User: What chemical problem does this site on the DUF427 domain-containing protein from Nitratireductor sp. pose for an 85-residue minibinder?

Target: MFPETNPAPGFKMHPEHKVETRLYRGKVRVHADGTPVAETQYAVVVEETNHAPVYYIPFDDIDEQLLTPSNHVTRCPFKGKARYWNLKIGEHEIDNAVWAYETPYDEVLELAGLAAFFPNKVAVEVSDG

Starting binder: HMEVLLHLERDENGDLEALVMVEKKGAQLLTKSELRKIVLEILKEIRKKGIKPVKVDFAFFHNSVIKWGVQSDLEGKKIKIEKIN

Folding the sequences together gives this model.
């Protein structure tokens, strides 16, 4: 018993839209209020039409003790439903700073198990190593 | 001019959900009042088709970039509008 395919519906309207994933060969570090939140050498970078690159980090490389669940949910016609988390750093809470596609569409299946951070809410540092 | 596509999915519980994709020139300039009016008209069309999703998500595009996300019940009683990009 195998699941059916689940292609992204957004390409029906915008076949010219590009969403490309690749393993990033460098290091990604995330800090919030000076506190380390995540560090990985296994990020997947997503390059999307008219978007800045976004670095998705394996949950195993994120300090989950700093994450609190959010009720916020959004839908991307190219990637799927996004679930959100807040970051809690001491008494400070940063709302909806982290998102993930837990059941991504076929075109971006590589995003499963990974999460991304808003660079306007936290410091995201990308280096070659 | 406005192009509308309806996509249907099942969620993890097997419940039907709808995603409506709307391409509209100048979508980024729509007011929340204008968005609500468009949403209500599309929900009416979904109901006329006899389709009964437990929720309806809308993505409003300017070209291939989403400018607004809207979440609603089928009856349009709980419309939530979010600016995306």
């Amino acid at each position: 018993m195998f699941p059916e395919t689940n292609p992204a519906p957004g390409f029906k309207m915008h076949p010219e839209h590009k969403v490309e994933t690749r393993l990033y060969r460098g290091k990604v570090r995330v800090h919030a209020d000076g506190t380390p939140v995540a560090e990985t050498q296994y990020a997947v970078v997503v390059e999307e039409t008219n978007h800045a690159p976004v670095y998705y980090i394996p949950f195993d490389d994120i300090d989950e003790q700093l994450l609190t669940p959010s009720n916020h949910v959004t839908r991307c016609p190219f990637k799927g439903k996004a679930r959100y988390w807040n970051l809690k750093i001491g008494e400070h809470e940063i709302d909806n700073a982290v998102w993930a596609y837990e059941t991504p569409y076929d075109e971006v299946l590589e995003l499963a198990g990974l999460a991304a951070f808003f660079p306007n809410k936290v410091a995201v540092e990308v280096s070659d190593g | 001019h406005m192009e509308v596509l309806l996509h249907l999915e099942r969620d993890e519980n097997g419940d039907l959900e709808a995603l409506v994709m709307v391409e509209k020139k100048g979508a980024q300039l729509l007011t929340k009042s204008e968005l609500r009016k468009i949403v209500l008209e599309i929900l009416k069309e979904i109901r006329k088709k006899g389709i009964k999703p437990v929720k309806v998500d809308f993505a409003f595009f300017h070209n291939s970039v989403i400018k607004w996300g809207v979440q609603s019940d089928l009856e349009g009683k709980k419309i939530k509008i979010e600016k995306i990009n």

Model: The site mixes greasy and charged groups. The target's P9, M13, P77 and F78 offer nonpolar surface, flanked by positive K12, R75 and K81 and several histidines. The binder must meet both kinds of chemistry, mostly with side chains from its strands. All structures and binding outcomes here are computed estimates, with none measured.

User: What does the binder edit L5->M do?

Model: Predicted binding is essentially unchanged. Like leucine, methionine lies against the target's K12 and M13, so the two seem interchangeable here. The start remains the best design so far.

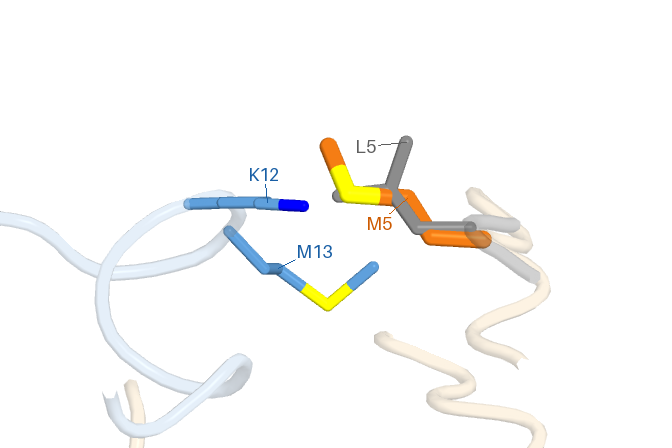
L5->M beside target K12 and M13, with the old side chain gray, the new one orange and target residues blue. Here and below, any dashes link polar atoms that lie close in one sampled model; a bond that most other predictions lack is treated as absent in the text.

User: And L5->D with F61->V?

Model: Predicted binding is greatly reduced, and the variant cannot be placed reliably. Leucine covered target K12 and M13, while phenylalanine covered M13, H14, P77 and F78. Losing so much nonpolar surface may be responsible, but the edits cannot be separated.

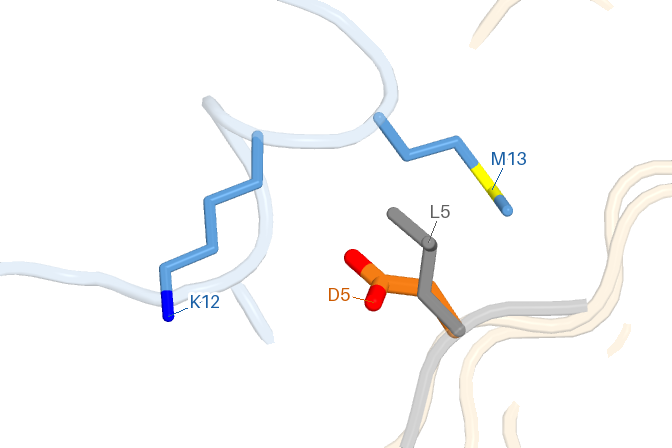
L5->D near target K12 and M13, with the variant laid onto the earlier design's pose.

User: How about E9->F with Q71->F?

Model: The pair sharply reduces predicted binding. Binder E9 had a salt bridge to target R75 and a hydrogen bond to Y105, and binder Q71 bonded to the V73 backbone. The rings merely rest against R75 and T74, and binder E17 loses its bridge to K81. Nonpolar contact apparently cannot replace these polar links.

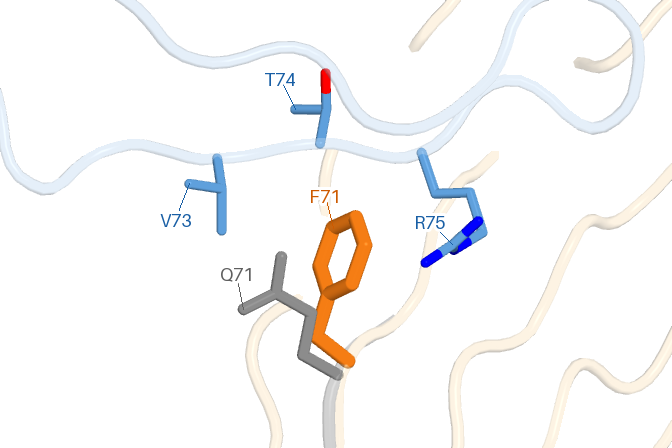
Q71->F with target V73, T74 and R75.

User: What happens with L19->W, on the second strand?

Model: Predicted binding is strongly reduced. Tryptophan keeps leucine's contacts with target R75 and P77 and adds P9 and C76, but binder A59 comes away from P77. The large ring may prop the surfaces apart.

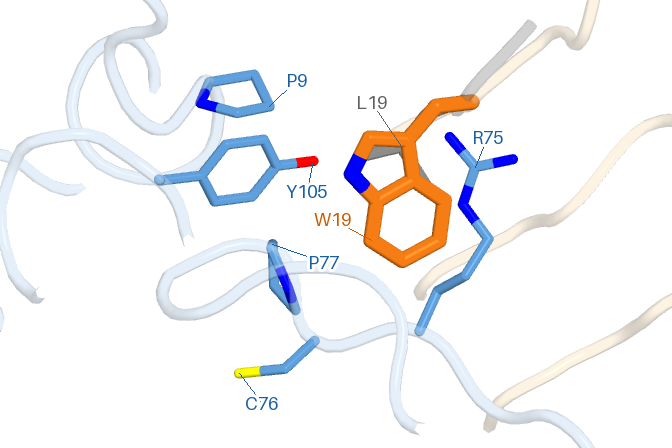
L19->W among target P9, R75, C76, P77 and Y105.

User: And N63->D, in a loop?

Model: It leaves predicted binding about the same. Asparagine only grazes target H14, and aspartate grazes H14 and N50, so the charge probably has little to engage.

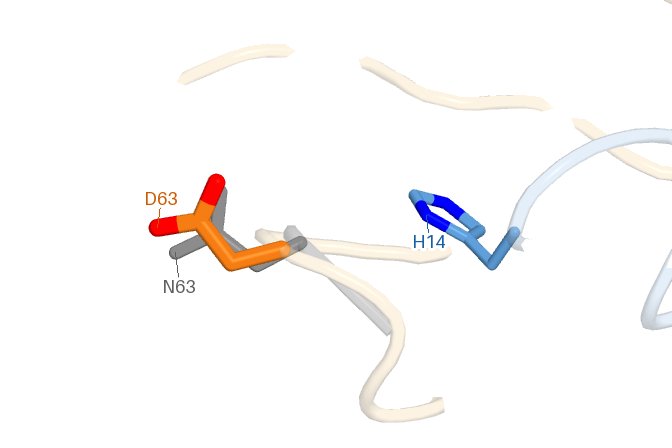
N63->D near target H14.

User: What does E82->Y do on the fifth strand?

Model: Predicted binding is improved. Glutamate hydrogen-bonded to target H72, whereas tyrosine lies against T74 and bonds to the R75 backbone. Binder I66 also gains contact with F78, and I84 with R75, suggesting a closer fit along this edge. This becomes the best design so far.

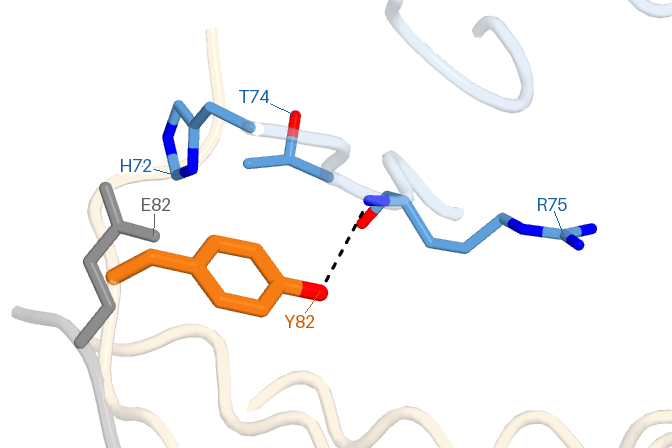
E82->Y with target H72, T74 and R75.

User: With that carried forward, what about D57->W and I84->A?

Model: Predicted binding holds about level. Binder D57 touched target R75, and tryptophan spreads over V73, T74, R75 and K81. Alanine gives up isoleucine's contacts with R75 and C76. A gain may offset a loss, or neither may matter much. The edits are not kept.

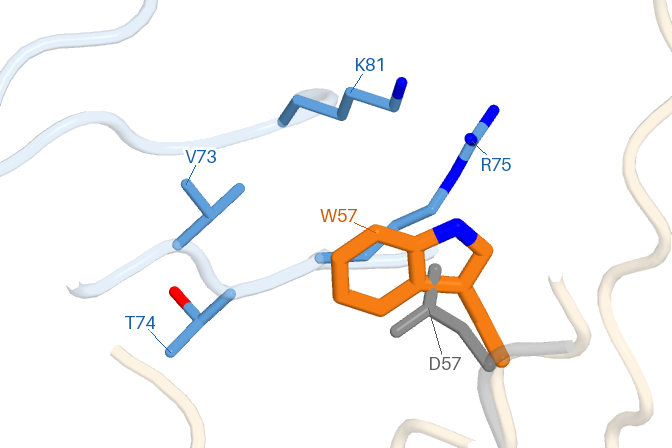
D57->W with target V73, T74, R75 and K81.

User: And L19->V together with F61->M?

Model: Together they improve predicted binding, although each touches less. Valine keeps target R75 but leaves P77, and methionine keeps only H14 of phenylalanine's partners. Meanwhile, binder E23, S64 and V65 gain contact with target H14, H17 and H51, respectively, while I66 loses F78 and I84 loses R75. Slimmer side chains may let the binder settle differently, though neither edit can be credited alone. Both join Y82 in the best design so far.

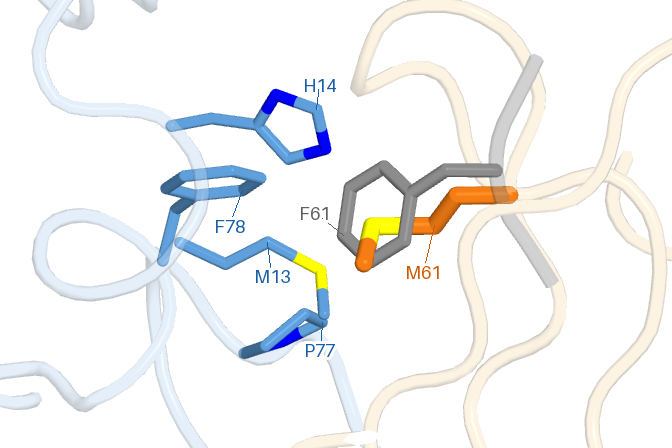
F61->M with target M13, H14, P77 and F78.

User: How does S64->Y fare?

Model: Predicted binding is heavily reduced. Serine sat against target H14 and H17 and hydrogen-bonded to H17. Tyrosine also reaches E16 and T49, but trades that bond for one to E16. This loop position seems better suited to a small polar group.

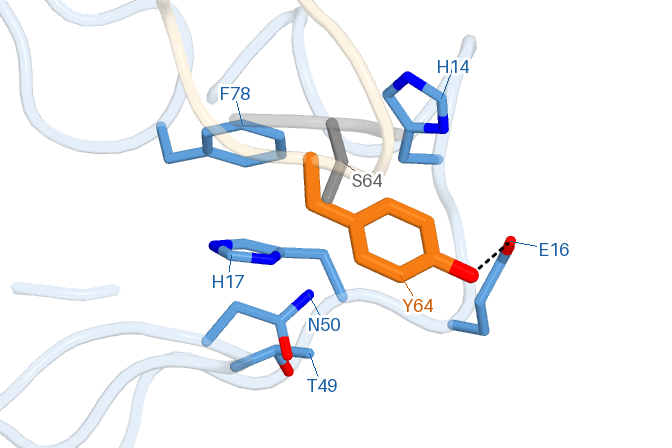
S64->Y among target H14, E16, H17, T49, N50 and F78.

User: What about L5->Q with M21->Y?

Model: There is a large reduction in predicted binding. Glutamine retains target K12 and M13 and bonds to the P9 backbone. Tyrosine keeps methionine's P9 and P77, leaves M13, and bonds to Y105 and the C76 backbone. However, binder A59 loses P77 and E17 loses its bridge to K81. The new bonds may come at the expense of overall fit, with either edit responsible.

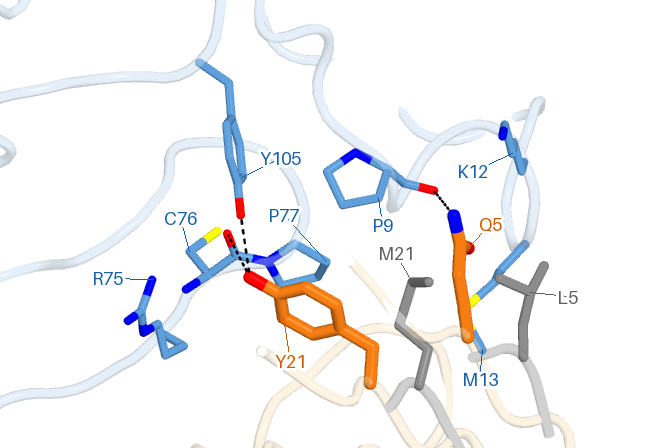
M21->Y and L5->Q with target P9, K12, M13, R75, C76, P77 and Y105.

User: And M21->L?

Model: Predicted binding is effectively unchanged. Leucine touches target P9, M13 and P77 just as methionine does, suggesting that either medium-sized nonpolar chain fits. M21 stays.

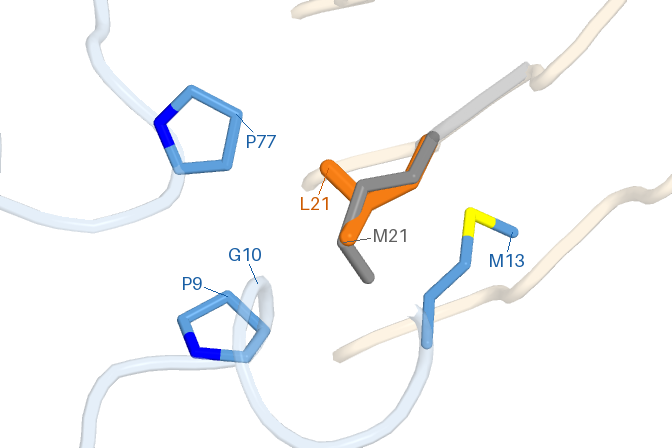
M21->L with target P9, G10, M13 and P77.

User: What does Y82->N do?

Model: It makes no clear difference to predicted binding. Asparagine keeps contact with target H72 but loses T74 and the bond to the R75 backbone. Those contacts thus seem dispensable in this design, and tyrosine's earlier benefit may partly reflect removing glutamate. Y82 stays.

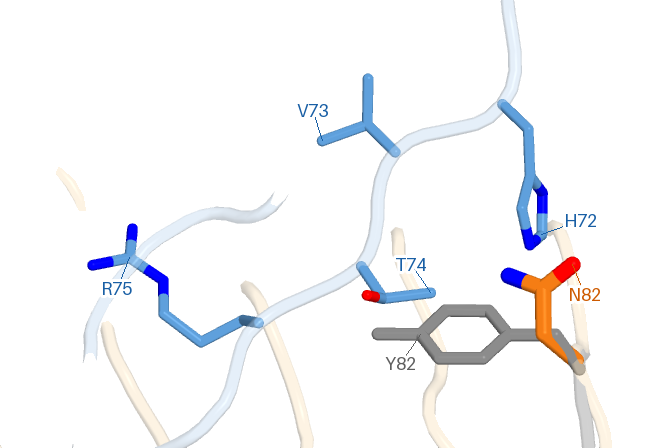
Y82->N with target H72, V73, T74 and R75.

User: How about H7->A with E9->D?

Model: Predicted binding is reduced. Alanine still touches target P9, as histidine did. Aspartate only brushes N6, losing glutamate's links to R75 and Y105. The shorter acid probably cannot reach them, although the alanine may also contribute.

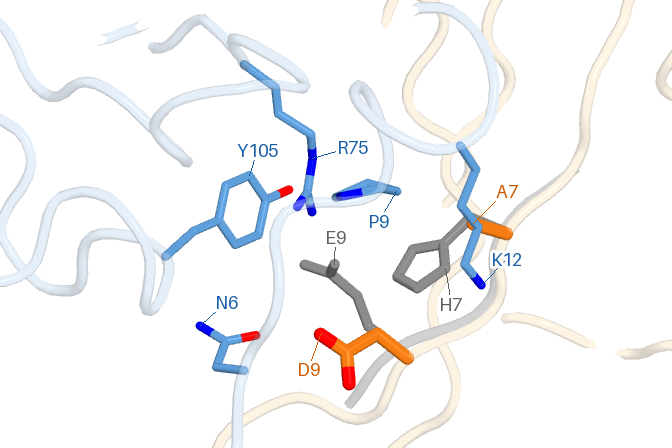
E9->D and H7->A with target N6, P9, K12, R75 and Y105.

User: And N85->W, at the binder's C-terminus?

Model: Predicted binding stays much the same. Asparagine has no lasting target contact, and tryptophan only skims target F118, probably too lightly to matter.

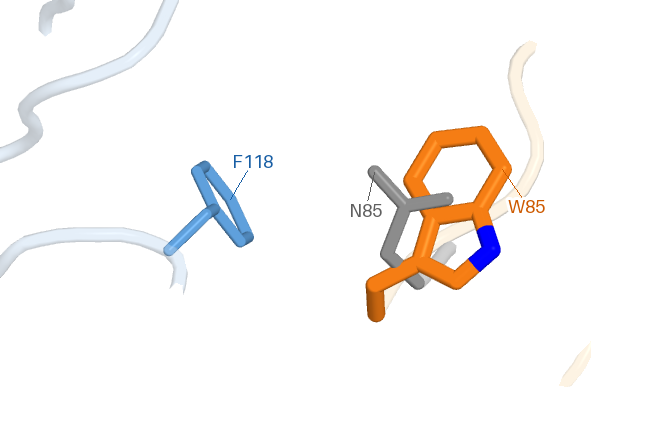
N85->W near target F118.

User: What happens with H7->N?

Model: The edit leaves predicted binding largely unchanged. Asparagine preserves the contact with target P9 and adds a hydrogen bond to K12, while binder V65 loses H51. An exposed bond may gain little over bonding to water. H7 stays.

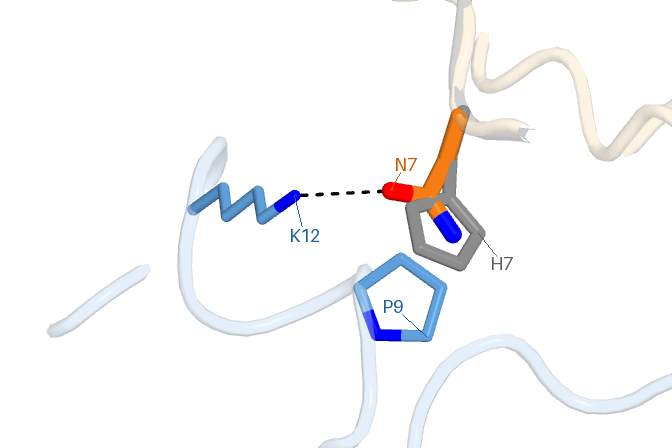
H7->N with target P9 and K12.

User: What about V4->T with D57->L?

Model: Predicted binding is steeply reduced. Binder position 4 only grazes target M13 either way. Leucine still touches R75 but loses aspartate's salt bridge, while binder L5 loses M13 and Q71 loses its bond to V73. Charge alone is an incomplete explanation, since tryptophan was tolerated at 57 in an earlier pairing, and the threonine's role is unresolved.

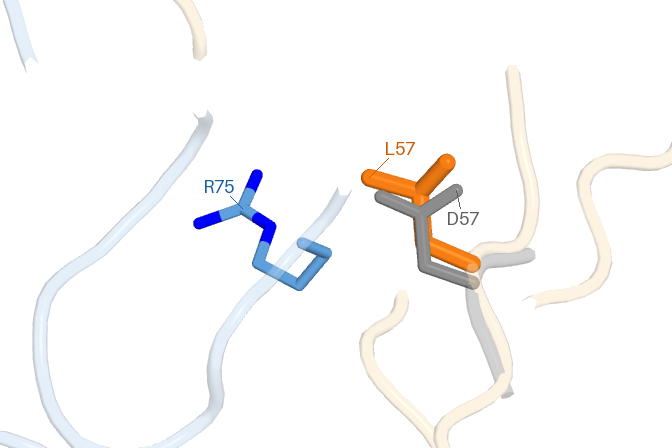
D57->L beside target R75.

User: And I66->L with Y82->R?

Model: This pair reduces predicted binding. Isoleucine sat against target C76 and P77, whereas leucine only brushes R75 and C76. Arginine keeps H72 and T74 but bonds to the backbone of V73 instead of R75, and binder Q71 loses its own V73 bond. Looser packing or an added positive charge near target R75 could be the cause.

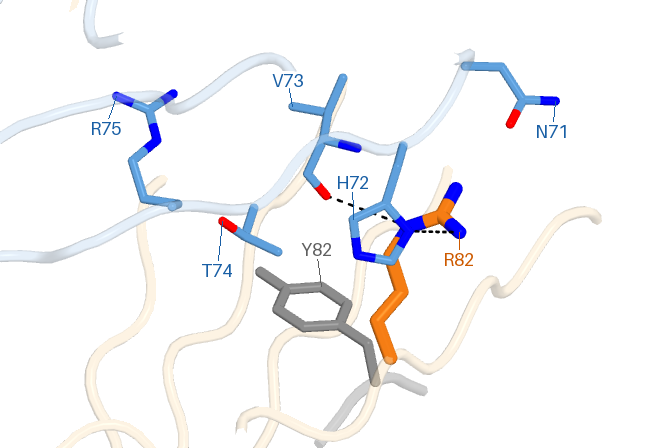
Y82->R with target N71, H72, V73, T74 and R75.

User: Which design is best overall?

Model: The one carrying E82->Y, L19->V and F61->M. Its predicted binding is greatly improved over the start, and its interface is modelled with confidence.

Final binder: HMEVLLHLERDENGDLEAVVMVEKKGAQLLTKSELRKIVLEILKEIRKKGIKPVKVDFAFMHNSVIKWGVQSDLEGKKIKIYKIN

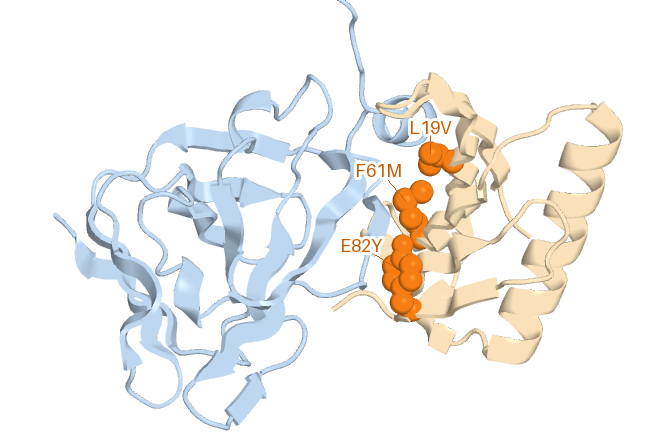
The final complex, with the target pale blue, the binder pale orange and side chains that differ from the start as orange spheres.

User: So what does this target want from a binder?

Model: The predictions favor modest nonpolar side chains over the target's P9, M13 and P77 patch: leucine or methionine at binder positions 5 and 21, with A59 and I66 against P77. Valine at 19 and methionine at 61 are favored as a pair.

Around target R75 and K81, they favor acids with enough reach. Binder E9, E17 and D57 form the salt bridges, though 57 also accepts tryptophan alongside I84->A. At the edges, binder E23 bonds to target H14, a small S64 to H17, and Q71 to the V73 backbone. Neutral tyrosine or asparagine suits position 82, while the swaps H7->N, N63->D and N85->W matter little.

The predictions argue against large rings at 19 and 64. Less certainly, because the edits came in pairs, they discourage tyrosine at 21, aspartate or glutamine at 5, and shortening or neutralizing E9. On this surface, touching more residues is no guarantee of better predicted binding, especially when existing contacts are displaced.